Here is our target, a STAS/SEC14 domain-containing protein from Verrucomicrobiaceae: MSATLLDAADGIVTITINGRLSPEDLAAAHASAGAYLREWAGGSLLIHGEHFQGWTREGDWADLAFQTANDDLIRKMAIVGDTRWQDLVVIFTAKRMRPFPIEYFPIGQTDEALAWLKS

And here is the 86-residue minibinder we start from: VLSDEEEVEEVLDQVDYLEKLVDKLDDEKLPKPLKRKLRREAKLFKRKLRRSYKNGKIDPEVAELFLDRYAGEFLEMIEKAKKKQQ

Here is the predicted structure of the unmutated complex.
Amino acid sequence: MSATLLDAADGIVTITINGRLSPEDLAAAHASAGAYLREWAGGSLLIHGEHFQGWTREGDWADLAFQTANDDLIRKMAIVGDTRWQDLVVIFTAKRMRPFPIEYFPIGQTDEALAWLKS
Amino acid sequence: VLSDEEEVEEVLDQVDYLEKLVDKLDDEKLPKPLKRKLRREAKLFKRKLRRSYKNGKIDPEVAELFLDRYAGEFLEMIEKAKKKQQ
Repeated sequence: MSATLLDAADGIVTITINGRLSPEDLAAAHASAGAYLREWAGGSLLIHGEHFQGWTREGDWADLAFQTANDDLIRKMAIVGDTRWQDLVVIFTAKRMRPFPIEYFPIGQTDEALAWLKS
Repeated sequence: VLSDEEEVEEVLDQVDYLEKLVDKLDDEKLPKPLKRKLRREAKLFKRKLRRSYKNGKIDPEVAELFLDRYAGEFLEMIEKAKKKQQ
């Protein structure tokens, strides 16, 4: 699976992304994350994209159901990934339009990302 | 038949169209700060997407998916602002 919920603890849901991300796999991981955000009445996201290889061309990438349902429940989102993808990820997440901060961290800076999420 | 470069530029021209639609909305229905933000976001989106194409990271099909998603976010922001103005 190109997106998997890896962990949900301490107010942080961790999703790992591997290979070419599909909209179906992202939607499933997001649905799982949303369930924890609702149960906790808010929380943060850590996106681990060390092996991210881009997006599939097929599928419904215009589905905004996760954002619509959960934007008000998200405190912070940290993304760890290769800096070559940073500009496209900023576009994909619509960082500047979110009501919560999103920050991108290079591979190897997971501890910095976690510290930022907790601050 | 369009080249890949022409197809990407056509996608980017659709962002200008969205910006023009915002300009047609009555100022009483859409706050000036939001109009300014949407114009700025459109410029940033175009610049980042064009840069990504130049660097070989996207093709026209990927550019189209980002436009479709961007248009959805653009319209959602307008809808949220309208609810606050009611």

The site is largely greasy, built from target W55, W61, L64, L88, I91, F92 and M97, with charged R57, D87 and R96 alongside. The binder covers it with helices 2 and 3 and the loop between them. Every structure and binding outcome here is a model's prediction, and none is measured in an assay.

We begin in binder helix 3 with F66->Y, Y70->L and F74->V. F66 sits against target W55, L88, I91 and F92, Y70 meets target M97, and F74 only grazes it. With these edits, predicted affinity falls, so we keep the starting design. The model cannot place this binder with confidence, leaving no contacts to explain the drop.

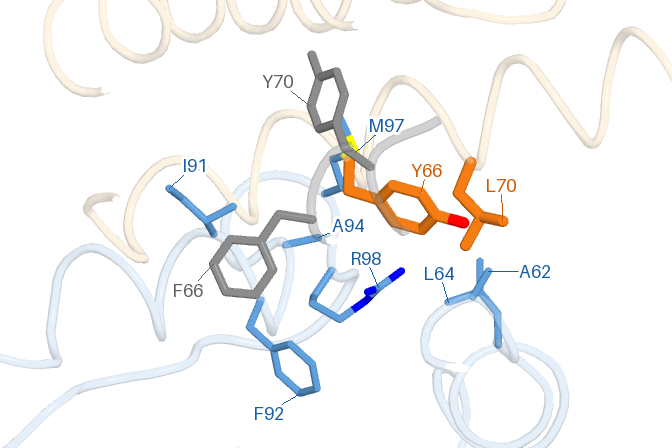
F66->Y and Y70->L are overlaid on the earlier pose near target I91, F92 and M97, with old side chains gray, new ones orange and target residues blue. Each close-up shows one of several predicted models, with close polar atoms joined by dashes; the text counts only contacts that most of the models share.

Next come K48->R, V62->M and L65->I. K48, in helix 2, forms a salt bridge with target D87 and leans on I91. In helix 3, V62 has no steady partner and L65 rests on target W61. If we build these in, the target is predicted to find a much tighter partner, and this becomes the current lead. R48 keeps the bridge and adds target V90, M62 reaches target W55 and R57, and I65 adds R57. Fuller packing probably helps, though we cannot divide the credit.

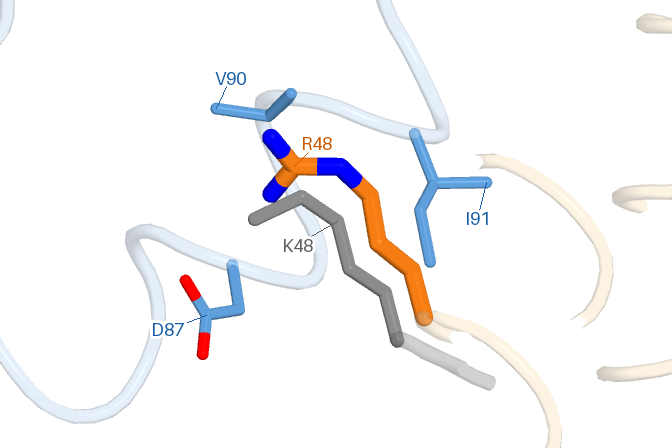
K48->R is shown with target D87, V90 and I91.

Now take L49->I, Y70->F and M77->Y. L49, in helix 2, brushes target I91, while Y70 and M77 lie against target M97. Per the model, binding moves upward, and we carry all three forward. I49 settles onto I91, Y77 holds M97, and F70 eases away from it. Closer nonpolar contact may contribute, as may new polar links from binder E73 and K80 to target Q67 and D71.

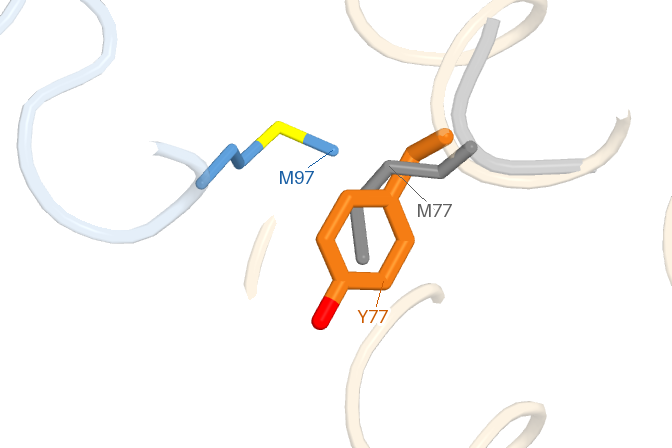
M77->Y is shown beside target M97.

Our next design has E61->D, M62->L and F66->L, all in helix 3. E61 touches target R57, M62 touches target W55 and R57, and F66 spans the greasy patch. Predicted affinity stays about where it was, and the current lead stands. D61 and L62 keep the same partners, while L66 retains only target I91 and F92. In this company, a smaller hydrophobe at 66 seems sufficient.

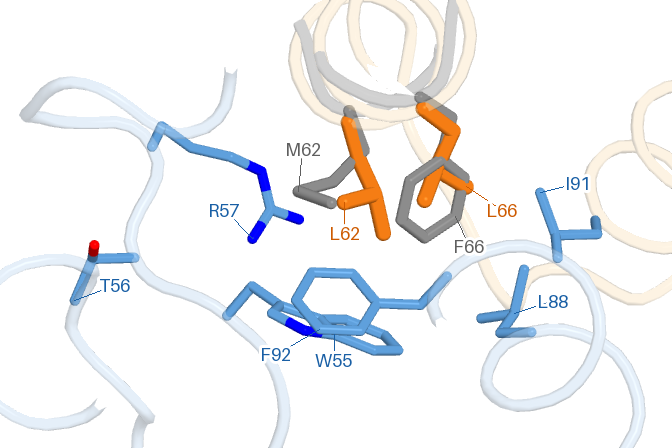
F66->L and M62->L are shown with target W55, R57, L88, I91 and F92.

Consider R48->I, S52->F and R69->M. In the current lead, R48 rests on target I91 near R96, and S52, in helix 2, skims target L88 and I91. R69, in helix 3, hydrogen-bonds to the backbone of target W61 and F92. The target is expected to find this a far looser partner, so we discard it. M69 still packs there but cannot make those bonds, and I48 and F52 put greasy groups against charged target D87. Either change could be costly.

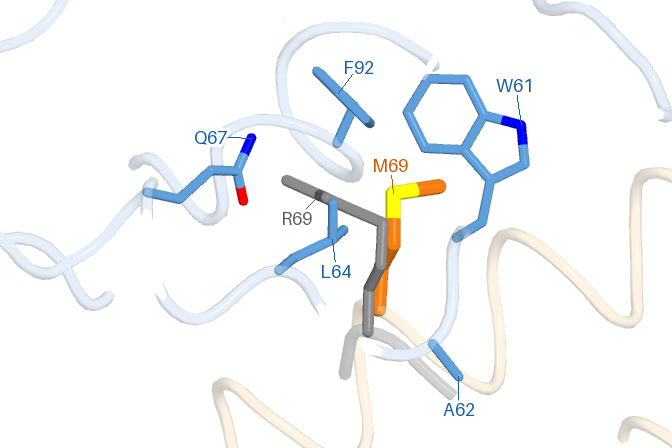
R69->M is shown among target W61, L64 and F92.

We turn to I58->T, E61->D and I65->N. Loop residue I58 contacts target L88, E61 contacts target R57, and I65 covers target R57 and W61. Modelled binding moves sharply downward from the current lead, which we retain. The binder docks differently, and none of the new residues has a steady partner. Since D61 was tolerated earlier, the likelier cause is replacing the isoleucines with polar side chains.

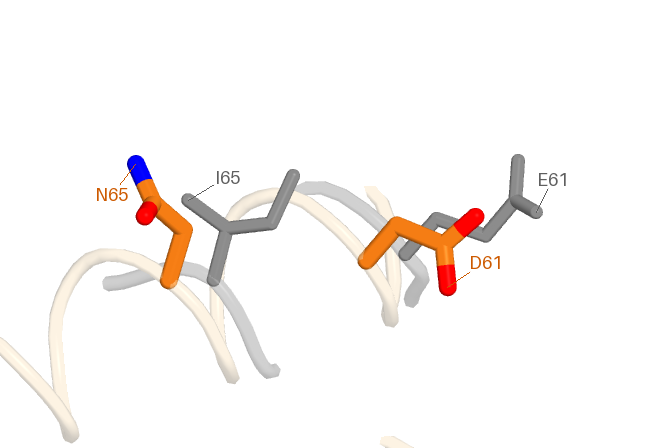
I65->N and E61->D are shown with the earlier binder overlaid on this design's pose and no target residues drawn.

Next are K57->I and E73->D. The loop's K57 now only grazes target R84 and L88. E73, in helix 3, touches target L64 and A94, hydrogen-bonds to Q67 and pairs with R98. With these edits, predicted affinity rises, giving us a new lead. I57 nestles against target R84, W85 and L88, while D73 gives up only the R98 bridge. Plausibly, a hydrophobe suits this spot better than a positive charge beside an arginine.

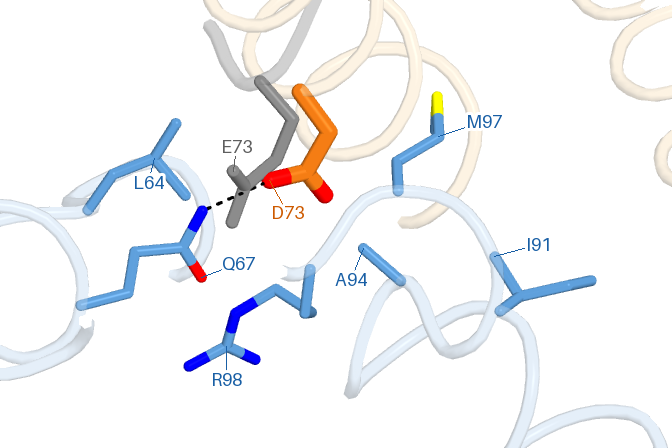
E73->D is shown with target L64, Q67, A94 and R98.

Now we try R48->T, D73->K and F74->L. Here R48 bridges to target D87 and lies along V90 and I91, D73 bonds to target Q67, and F74 skims target M97. The target should, by prediction, find a looser partner, so the current lead holds. T48 loses the bridge, K73 keeps its bond but brings positive charge near target R98, and L74 remains marginal. Poorer charge matching is a reasonable explanation.

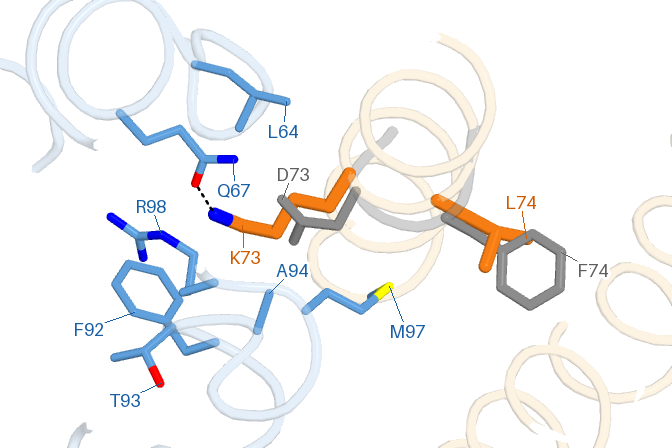
D73->K and F74->L are shown near target Q67, M97 and R98.

Over in helix 2, take E41->Y and F45->L. E41 forms a salt bridge with target R96 and also touches M97, while F45 sits on target I91. Per the model, binding moves steeply downward, and we keep neither edit. Y41 trades the bridge for a hydrogen bond to R96's backbone, and binder K37 loses its own bond there. L45 still reaches I91, but presumably covers it less well than a ring does.

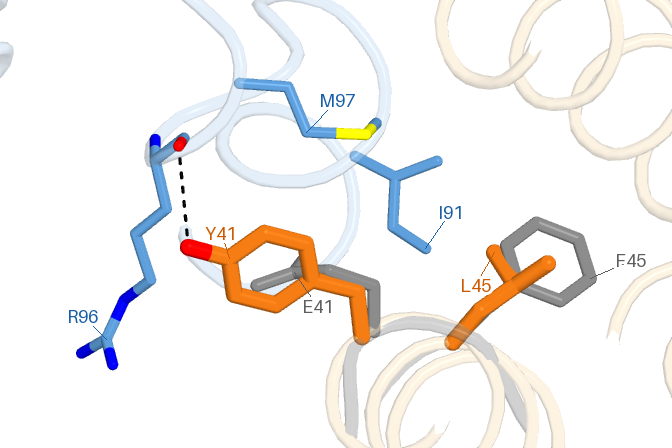
E41->Y and F45->L are shown with target I91, R96 and M97.

Then come K37->H, M62->F and D73->N. K37, in helix 2, bonds to the backbone of target R96, M62 lies on target W55 and R57, and D73 bonds to target Q67. Computed affinity is essentially unchanged, as is our lead. H37 and N73 preserve the hydrogen bonds, and F62 keeps its partners while adding target T56. The replacements appear to do the same jobs.

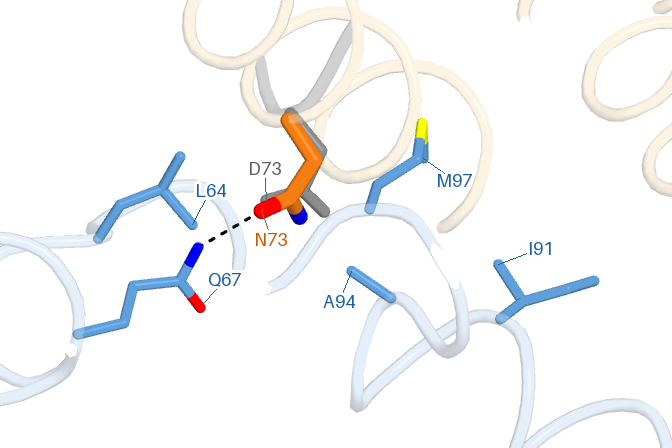
D73->N is shown with target L64, Q67 and A94.

Our next edits are D26->P, G72->N and E76->L. D26 is in a loop with no steady target contact. In helix 3, G72 hardly reaches target L64, and E76 hydrogen-bonds to target Q67 and T68. If we make these edits, the target is predicted to find a tighter partner, and we adopt this design. N72 bonds to the backbone of target A62, and both it and L76 close around L64, which may outweigh the lost bonds. P26 still has no partner, so any effect is likely indirect.

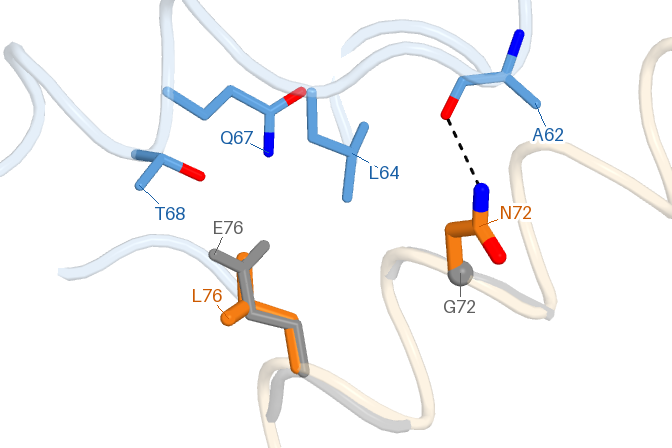
E76->L and G72->N are shown with target A62, L64, Q67 and T68.

Consider D59->G, F74->W and Y77->A. The loop's D59 pairs with target R57, F74 brushes target M97, and Y77 rests against it. Relative to the current lead, modelled binding moves downward, so we leave these behind. G59 and A77 make no steady contact, and W74 gains nothing despite its size. Losing the salt bridge and uncovering M97 could both matter.

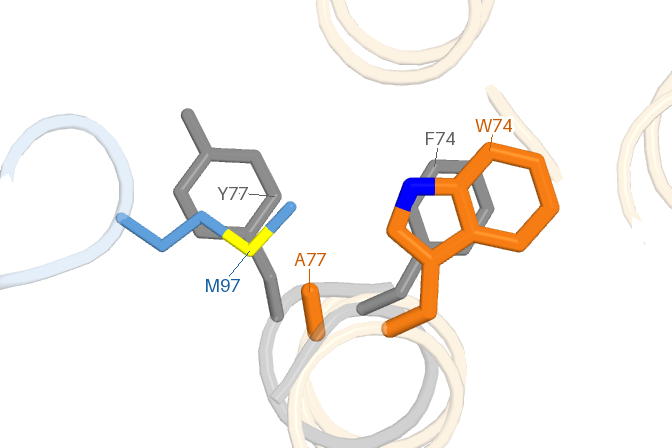
Y77->A and F74->W are shown near target M97.

Now take F45->D, R48->I and D73->S. F45 covers target I91, R48 pairs with target D87, and D73 meets target L64, Q67 and A94. With these edits, predicted affinity falls a long way, and the current lead stays. D45 gains a salt bridge to target R96, but puts a charge against greasy I91. I48 cannot pair with D87, and S73 loses the Q67 bond. The new bridge apparently cannot repay all that.

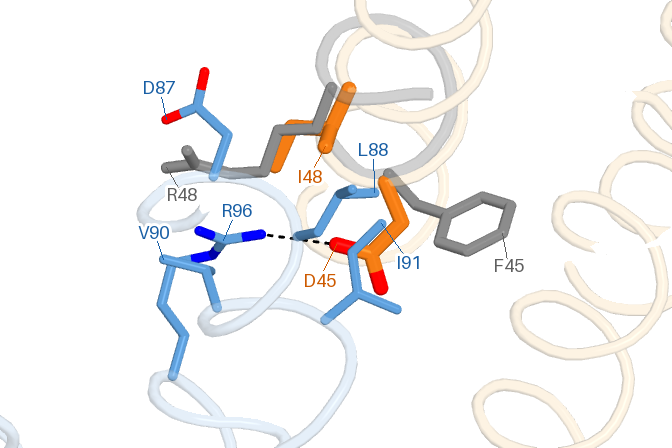
R48->I and F45->D are shown with target D87, I91 and R96.

Next we have K37->N, E41->Q and D73->A. K37 bonds to target R96's backbone, E41 pairs with its side chain, and D73 bonds to target Q67. The target is expected to find much the same partner, so we stay with the current lead. N37 keeps the backbone bond, Q41 packs without the salt bridge, and A73 is left with glancing contacts. This suggests that the charges at 41 and 73, and the Q67 bond, are dispensable here.

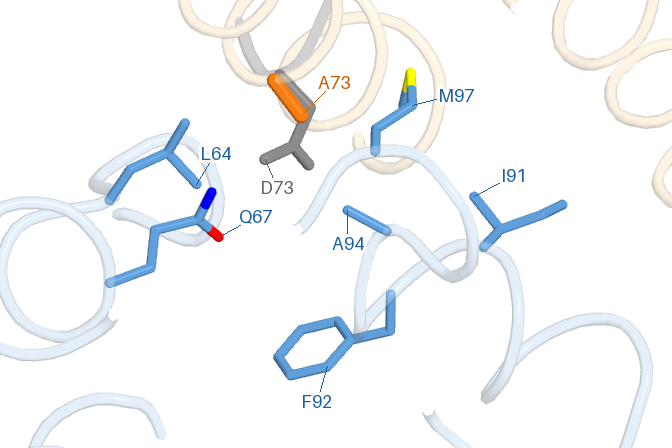
D73->A is shown near target L64, Q67 and A94.

Now pair E41->Q with S52->R and I65->V. E41 contacts target R96 and M97, S52 touches target L88, and I65 spans target R57 and W61. Per the model, binding moves far downward, and we set this design aside. Q41 retains only R96, and V65 only W61. R52 bridges to target D87 while binder R48 loses that bridge. Because Q41 was tolerated before, I suspect competition between the arginines or thinner packing at 65.

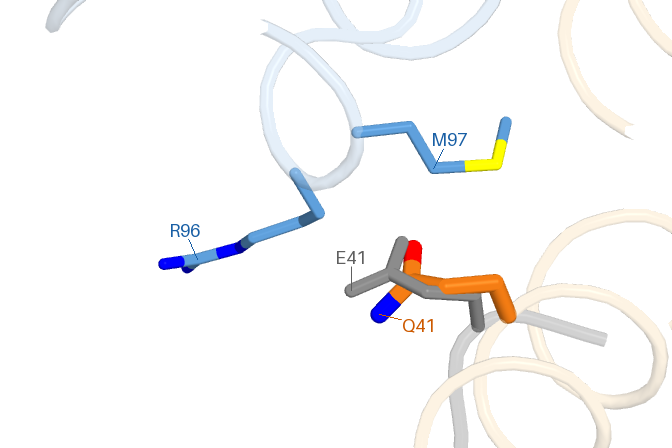
E41->Q is shown with target R96 and M97.

Take F45->L, R48->E and Y77->H. F45 and R48 both rest on target I91, R48 also pairs with target D87, and Y77 lies on target M97. With these edits, predicted affinity falls sharply, leaving the current lead in place. H77 keeps M97, but L45 slips to a glancing contact, binder I49 loses I91, and E48 sets one negative charge against another at D87. Repulsion and weaker packing are the likely causes.

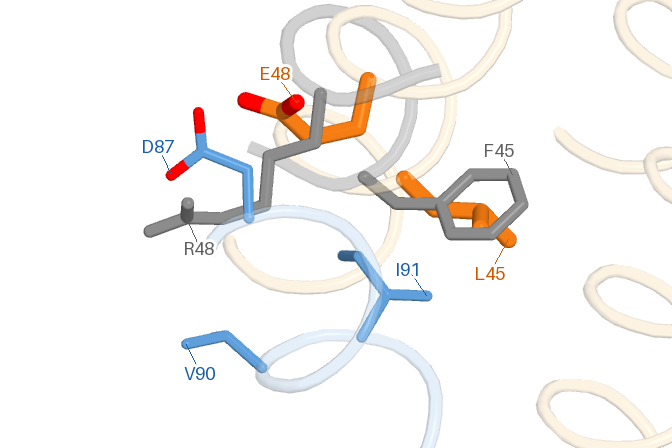
R48->E and F45->L are shown with target D87, V90 and I91.

The best design overall is therefore the one that added D26->P, G72->N and E76->L to the earlier retained edits. It has a confidently modelled interface and is predicted to bind far better than our starting point.

Here is its sequence: VLSDEEEVEEVLDQVDYLEKLVDKLPDEKLPKPLKRKLRREAKLFKRRIRRSYKNGIIDPEMAEIFLDRFANDFLLYIEKAKKKQQ

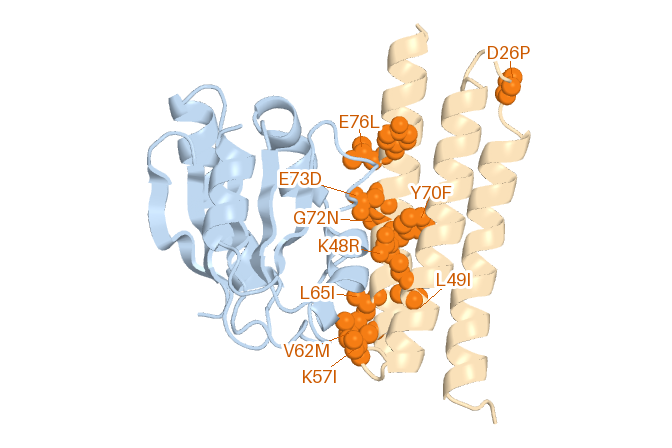
The final complex shows the target in pale blue and the binder in pale orange, with side chains that differ from the start as orange spheres.

So what does this target want? Our edits always came in groups, so each preference is an inference. The predictions favor a broad nonpolar face: binder F45 and I49 over target I91, isoleucines at 57 and 58 around target W85 and L88, and a hydrophobe at 66 against I91 and F92. They also favor a sizeable hydrophobe at 62 on target W55, I65 on W61, L76 on L64 and Y77 on M97.

Around that face, they favor well-placed polar groups: binder R48 facing target D87, D59 facing target R57, and R69 and N72 bonding to the target's backbone. Positions 37 and 73 look more forgiving, and 41 can accept glutamine.

The predictions argue against shrinking or charging binder F45, putting a neutral or acidic residue at 48, enlarging S52, making 58 and 65 polar, or stripping the side chains from 59 and 77. Every design that replaced F74 also fared worse, although its slight target contact does not explain why.